# Tuning a minibinder against a leucine-rich repeat protein

The target was a leucine-rich repeat domain-containing protein from Aphanocapsa feldmannii 277cV, possibly just one domain of it: MGTPTFVNREATDSAALENSVNNLEGLHINQNWLTAPTPKSDRDVLIHLYNATNGRNWKSKTNWKSNKPISQWYGVITDSSGRLIKLNLGDNQLTGTIPAVLGNLKNLGALWLDYNQLKGTIPLALDNLNNLKRLDLSENQLMGTIPATLFRAS

The starting binder was this 89-residue miniprotein: MEEEEEYASVEIMIFLEDGGTIFMRFSVEVPWSKVYELLEQLIELFGDKDVEVEFEEDKDGNIRLILISKKTGKVVATFKAKKKKRKRR

In silico complex, binder last:
């Protein structure tokens, strides 16, 4: 009753998933999973940010909207799994508003948007950033209240 | 003694308790009537902590507040509000 039995238990935790994996292995692994779009990815959020803040006019936008991994995009730092953990676009001529979609960056630990020309309010959706340990929105043209949960200390 | 201003530029800095490392930094423009509301929000964040409050108002009505940890003696938050006049062009 060693490790193989425990492996069997892990397989039965996802019997429906096991069937799907077996089918994908036999039929769908070749091209589809390599090219299939990922739902609501960090990349999609970053592209939205680029468009919402006039990314064409940024000071630095190296590799933004390219096919390169987002870890190679200007100001983007990822973990070893490619998840976005830090975003630094300070002093980069961002205009427009802070898009609420940034609240979808669940793994984001630091966000610098200081020294830009961002206007409007700080979106309440930023309260969804449960891993956020650093936030700088100073030196913009923002207005309104500050979402209270952003003040969480670790 | 009435403050005549339509809005304020407010800057808030919050530091981690352990060494004054910047945790959060905000800059917002608000109607002056909202300045004390924002100040109350900041104070309430630290309301269950042992902090010392320093408050100053200058002759132009600008406001500065500093929250200092009694445990470490370090600044844990600052609040600055500068009066802004409407720009007319």

The site lay near the target's C-terminus. The binder's second strand ran alongside it, making backbone hydrogen bonds to target Leu135, Leu137 and Leu142. Binder Met24 and Phe26 faced a hydrophobic patch that included target Leu135, Leu150 and Phe151, while the binder's first strand and helix also reached Phe151.

All structures and binding effects here came from computer prediction, not from experiments.

## Leu42→Ile

With Leu42→Ile included, the binder was predicted to outbind the starting design. Leucine at this helix position had no consistent target contact, whereas isoleucine rested against target Phe151. Moving the side chain's branch closer to the backbone probably suited that ring better. This became the best design so far.

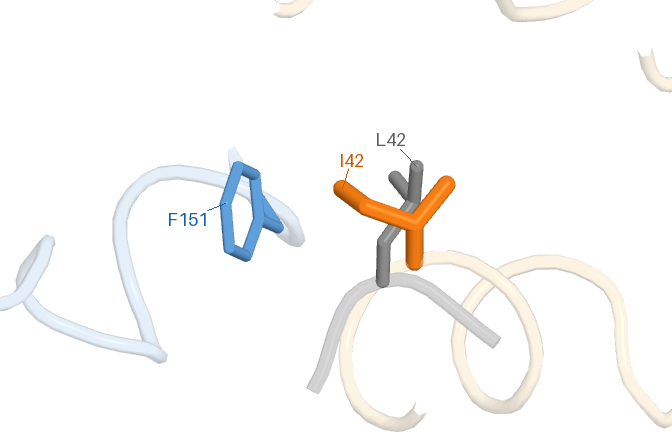
Leu42→Ile beside target Phe151, with the old side chain gray, the new one orange and target residues blue. Here and below, any dashes link polar atoms that lie close in one sampled model; the description keeps to bonds found in a majority of the models.

## Tyr7→Arg

The replacement Tyr7→Arg brought no real change in predicted binding. Tyrosine, on the binder's first strand, had made no lasting contact, and arginine only grazed target Met143. The binder shifted its position, but the replacement was not kept.

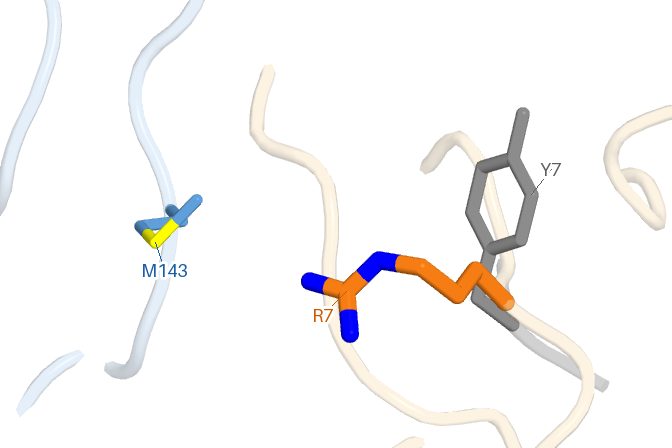
Tyr7→Arg near target Met143, with the old binder overlaid on the new pose.

## Ile22→Val and Phe23→Met

For Ile22→Val with Phe23→Met, predicted binding was flat. On the second strand, position 22 traded a backbone hydrogen bond to target Arg134 for contact with Lys133. Methionine kept position 23's backbone bond to target Leu135 but lost phenylalanine's contacts with Lys133 and Ala153, and binder Met24 lost target Leu150. The ring at 23 seemed dispensable, though neither replacement was retained.

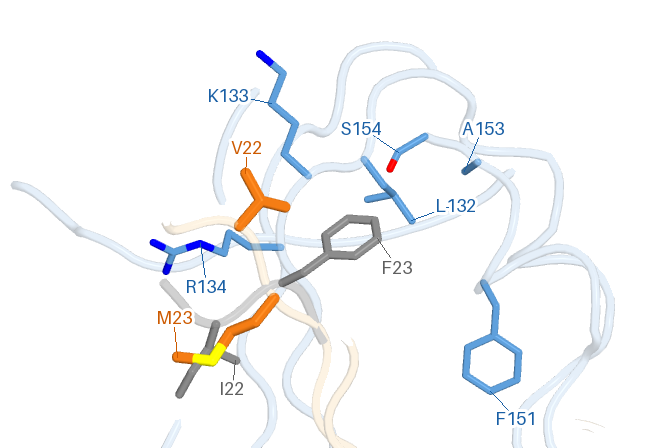
Ile22→Val and Phe23→Met near target Lys133, Arg134 and Ala153.

## Gln41→Tyr

Gln41→Tyr was a probable impairment, by the prediction. Glutamine in the binder's helix had brushed target Ile146, Ala148 and Phe151. Tyrosine leaned on Ala148 and hydrogen-bonded to the backbone of Ile146 and Ala148. Those apparent gains did not explain the decline, and glutamine stayed.

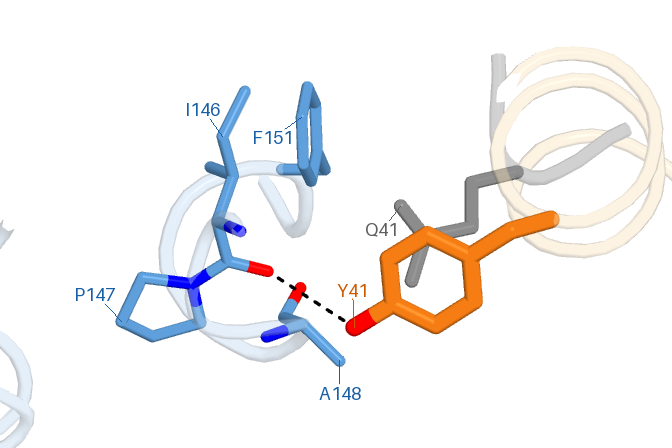
Gln41→Tyr beside target Ile146, Ala148 and Phe151.

## Met24→Leu

Swapped into the best design so far, Met24→Leu weakened modelled binding. Methionine had nestled against target Leu135 and Leu150, which leucine only skimmed. Both side chains are hydrophobic, so methionine's longer, more flexible reach probably made the difference. Methionine remained.

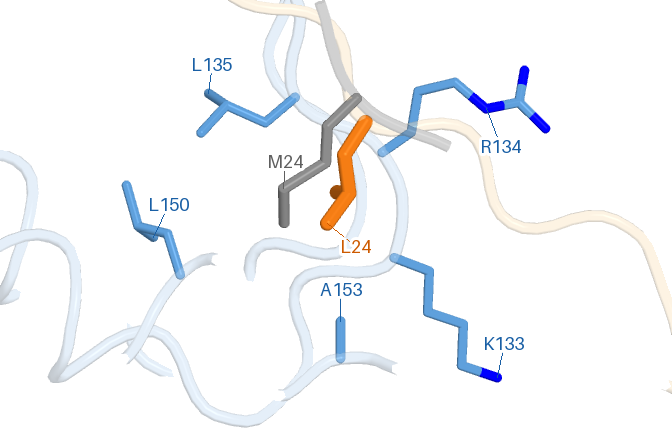
Met24→Leu next to target Leu135 and Leu150.

## Ile42→Tyr and Leu45→Phe

The variant with Ile42→Tyr and Leu45→Phe behaved, in the model, much like the best design so far. Both helix positions kept their contact with target Phe151, and Phe45 also reached target Arg152. There appeared to be room for two rings here but no net reward, so the pair was set aside.

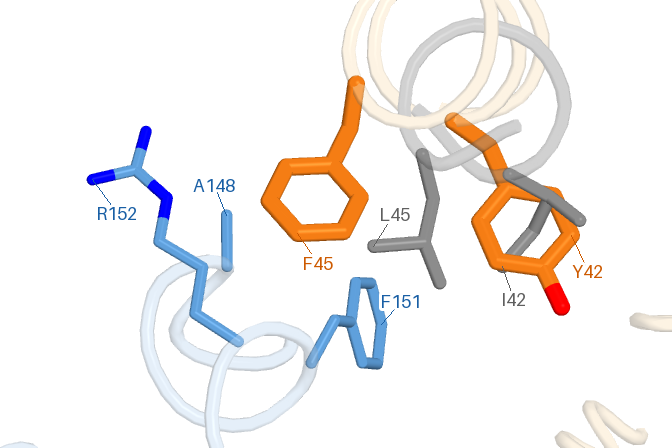
Ile42→Tyr and Leu45→Phe around target Phe151 and Arg152.

## Phe26→Tyr and Ser27→Gln

Carrying Phe26→Tyr and Ser27→Gln, the binder was expected to underperform the best design so far. Phe26 had sat among target Ile122, Leu135, Leu137, Ile146, Leu150 and Phe151. Tyrosine lost Phe151, while glutamine preserved serine's contact with target Ser138 and its hydrogen bond to the Glu139 backbone.

The binder also moved, bringing its Ile22 against target Lys133 and its Val28 against Met143. A hydroxyl may be unwelcome in such an oily pocket, but the two replacements could not be judged separately. Both were dropped.

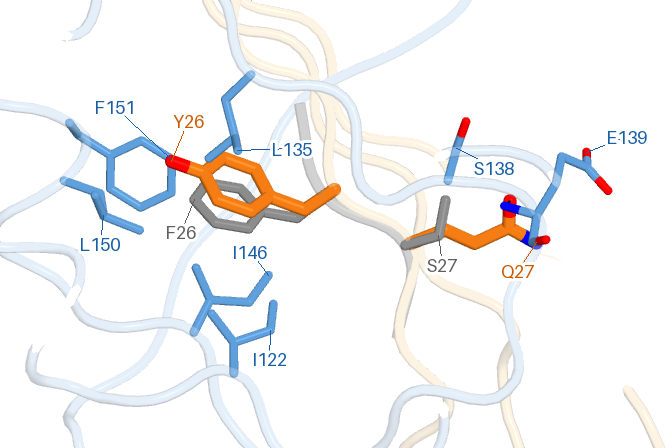
Phe26→Tyr and Ser27→Gln near target Leu135, Ser138 and Phe151, with the old binder overlaid on the new pose.

## Thr21→Lys and Met24→Ser

Making Thr21→Lys and Met24→Ser together produced a steep decline in predicted binding, and the binder could no longer be placed reliably. Thr21 had no regular target contact, whereas Met24 had covered target Leu135 and Leu150. Small, polar serine was the likelier cause, although lysine may have contributed. Neither was kept.

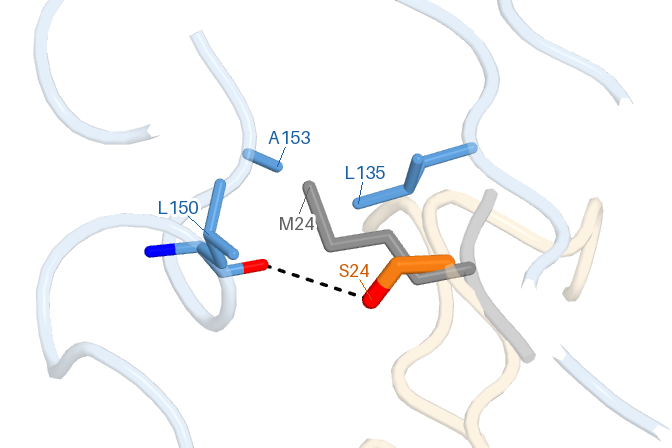
Met24→Ser near target Leu135, Leu150 and Ala153.

## Arg25→Trp and Ser27→Phe

With Arg25→Trp and Ser27→Phe, computed binding was sharply down, and no trustworthy bound arrangement emerged. Arg25 had made backbone bonds to target Leu135 and Leu137 and lain against Asp136 and Ser138. Ser27 had met target Ser138 and Glu139. Bulky rings plausibly clashed with this polar surface, though either or both could have been responsible. The pair was discarded.

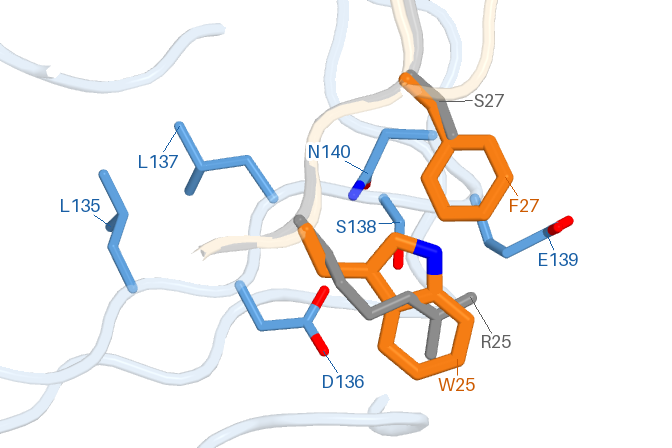
Arg25→Trp and Ser27→Phe near target Asp136, Ser138 and Glu139, with the variant overlaid on the earlier pose.

## Asp48→Glu

Asp48→Glu came out of the prediction as a probable wash. Neither residue in this binder loop engaged the target, and the charge was unchanged. Aspartate stayed.

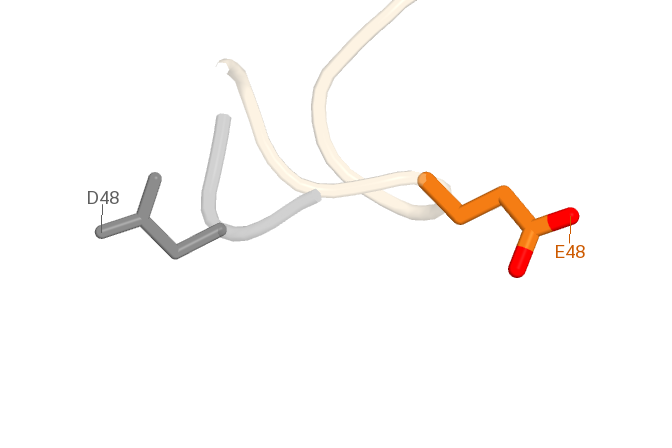
Asp48→Glu, with the old binder overlaid on the new pose and no target residue close enough to draw.

## Val28→Tyr

Introducing Val28→Tyr impaired predicted binding. Tyrosine kept valine's contact with target Leu142 and added Met143, but its neighbours suffered. Binder Phe26 lost target Leu150, and binder Glu29 lost its backbone bond to Leu142. The larger ring may have pried this end of the strand away, and valine was retained.

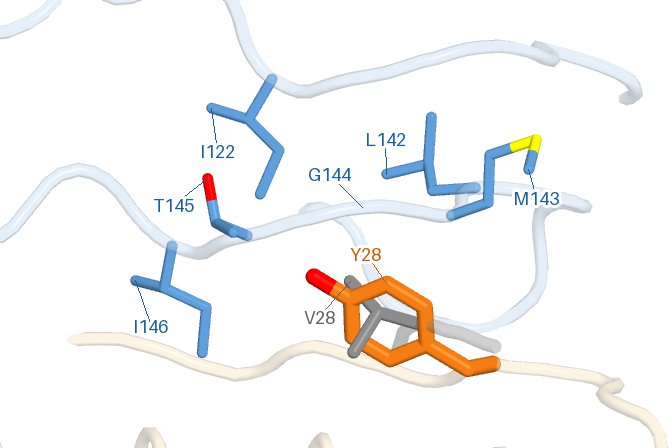
Val28→Tyr beside target Leu142 and Met143.

## Met24→Gln and Phe26→Met

The variant combining Met24→Gln and Phe26→Met was modelled as a severely compromised binder, with no dependable position on the target. Both original residues had covered the hydrophobic patch around target Leu135 and Leu150. Making one polar and removing the other's ring probably undermined that fit, in unknown proportions. The pair was rejected.

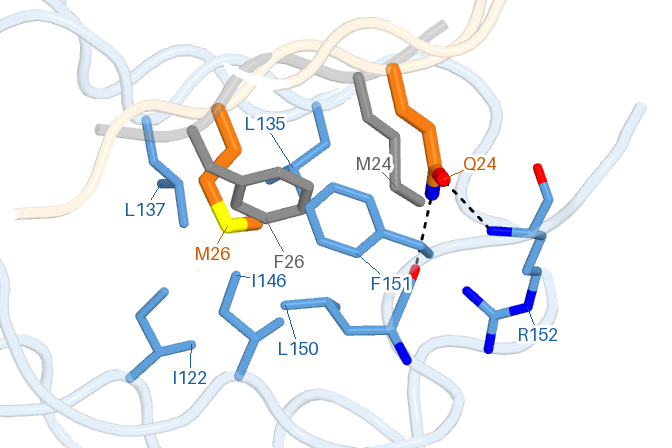
Met24→Gln and Phe26→Met facing target Leu135, Leu150 and Phe151.

## Phe26→Ser

With Phe26→Ser in place, the binder was predicted to fall far behind the best design so far, and its placement became uncertain. Serine is too small and polar to fill the space among target Leu137, Ile146, Leu150 and Phe151. This lone replacement gave direct evidence of the ring's importance, and phenylalanine stayed.

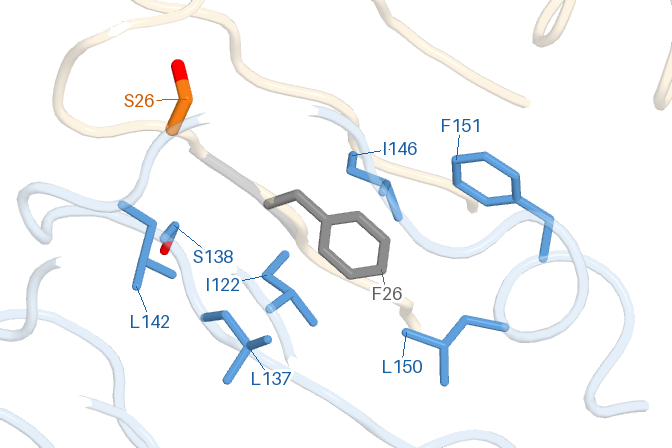
Phe26→Ser among target Leu137, Ile146 and Phe151, with the variant overlaid on the earlier pose.

## Phe23→Glu and Val30→Ile

The pair Phe23→Glu and Val30→Ile brought a large improvement in predicted binding. Glutamate gave up phenylalanine's side-chain contacts with target Lys133 and Ala153 but lay along Arg134, forming a salt bridge. It kept the backbone bond to target Leu135 and added another to Lys133. At the strand's other end, isoleucine met target Gly144 just as valine had.

Binder Ile22 also gained target Lys133, while binder Met24 lost Leu150. An acid beside a basic stretch was an appealing explanation, but neither replacement was tried alone. Both entered the best design so far.

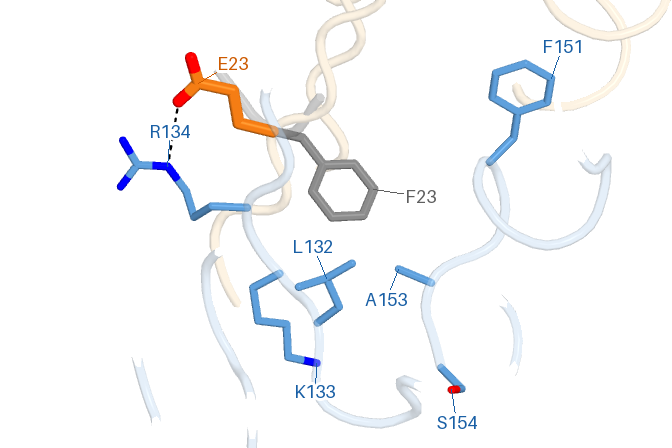
Phe23→Glu beside target Lys133 and Arg134.

## Glu44→Asp

For Glu44→Asp, computed binding held level. Neither acid at this position in the binder's helix made sustained contact with the target, so shortening the side chain had little to disturb. Glutamate remained.

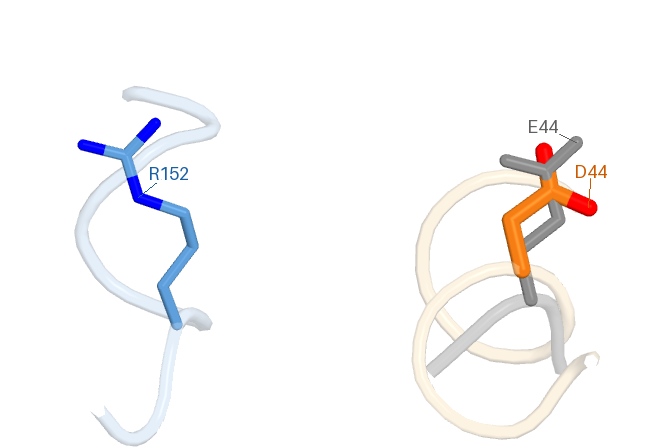
Glu44→Asp with target Arg152 nearby.

## Glu44→Met

Glu44→Met was predicted to make little difference. Methionine found no stable target contact either, suggesting that neither charge nor hydrophobicity mattered much here. It was not kept.

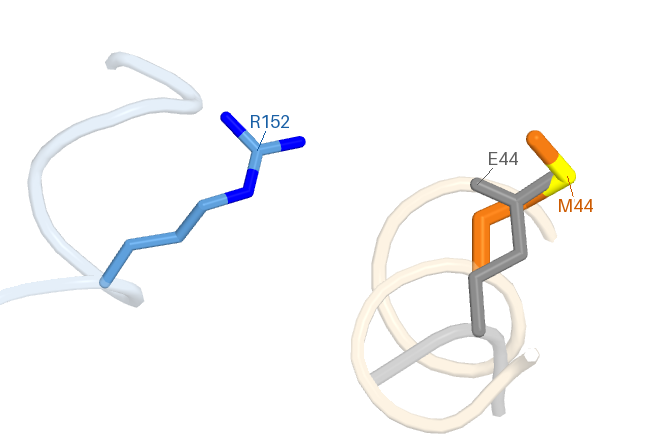
Glu44→Met in the vicinity of target Arg152.

## Lys49→Asp

Added to the best design so far, Lys49→Asp boosted predicted binding. Neither residue in this binder loop held any target contact, but the interface adjusted elsewhere. Binder Ile12 gained target Phe151, binder Ile22 and Met24 gained target Arg152, and binder Phe26 lost target Ile122. Reversing the charge may have favored the target's basic residues at a distance, though no direct contact showed this. The replacement was carried forward.

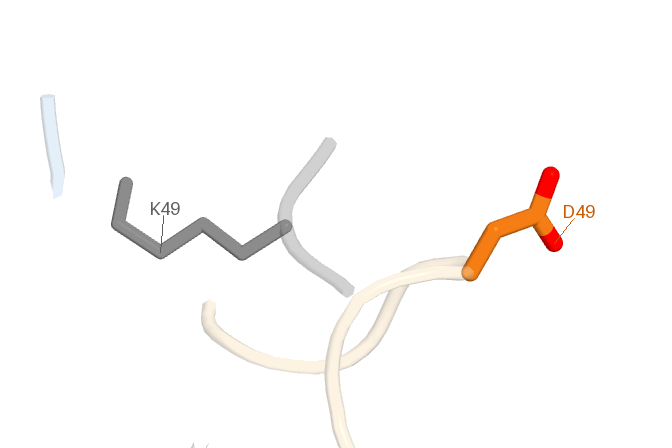
Lys49→Asp, with the old binder overlaid on the new pose and no target residue within drawing range.

## Thr21→Val and Gln41→Glu

The variant with Thr21→Val and Gln41→Glu was modelled as a poorer binder. Before and after, position 21 only grazed target Lys133 and Arg134, and position 41 grazed Ala148 and Phe151. Elsewhere, binder Ile22 and Met24 lost target Arg152 and binder Leu45 lost Ala153, although Phe26 regained Ile122. Loosening around the target's tail may explain the decline, but it could not be assigned to either replacement. Both were dropped.

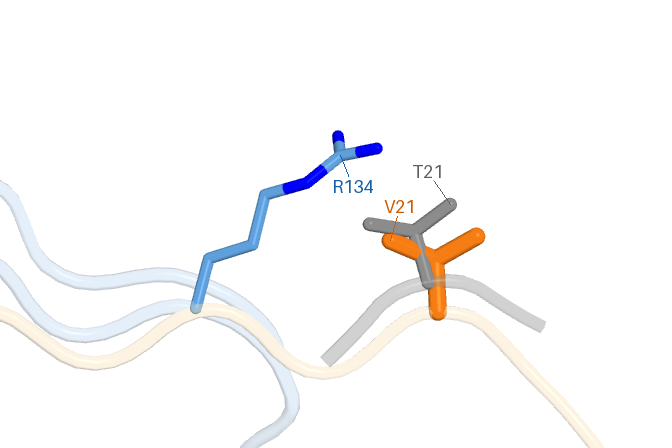
Thr21→Val near target Arg134.

## The resulting design

The best design overall combined Phe23→Glu, Val30→Ile, Leu42→Ile and Lys49→Asp. It was predicted to bind far better than the start, with a confidently modelled interface.

Its sequence was: MEEEEEYASVEIMIFLEDGGTIEMRFSVEIPWSKVYELLEQIIELFGDDDVEVEFEEDKDGNIRLILISKKTGKVVATFKAKKKKRKRR

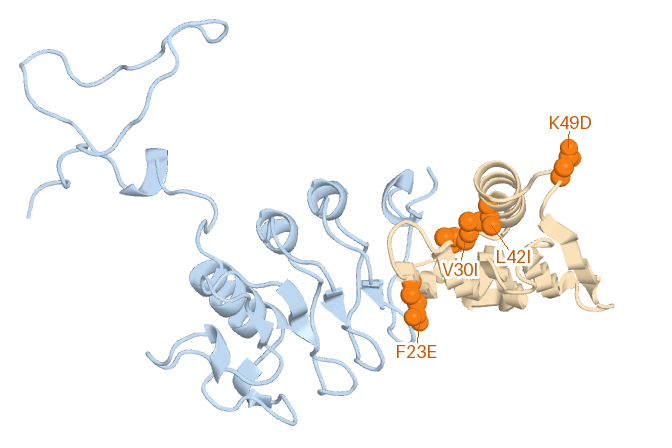
The final complex, with the target pale blue, the binder pale orange and the side chains that differ from the start as orange spheres.

## What this target wants

The predictions favored a binder strand secured by backbone hydrogen bonds, from Glu23 to target Lys133 and Leu135, from Arg25 to Leu135 and Leu137, and from Glu29 to Leu142 and Gly144. On its hydrophobic side, they preferred flexible methionine at 24, phenylalanine at 26 and compact valine at 28. Every variant that altered one of these three lost predicted binding.

Around target Phe151, the models placed hydrophobic binder residues at 12, 14, 42, 45 and 46, with isoleucine preferred to leucine at 42. They also favored aspartate at 49, and glutamate at 23 together with isoleucine at 30. Glu23 still lay against target Arg134 in the final model, though the salt bridge was no longer evident.

The predictions argued against small polar residues in the hydrophobic patch, paired aromatics at 25 and 27, and tyrosine at 28 or 41, even where it added contacts. Binder positions 7, 44 and 48 were indifferent to the replacements tried. One possible repulsion, between binder Glu11 and target Glu139, remained untested.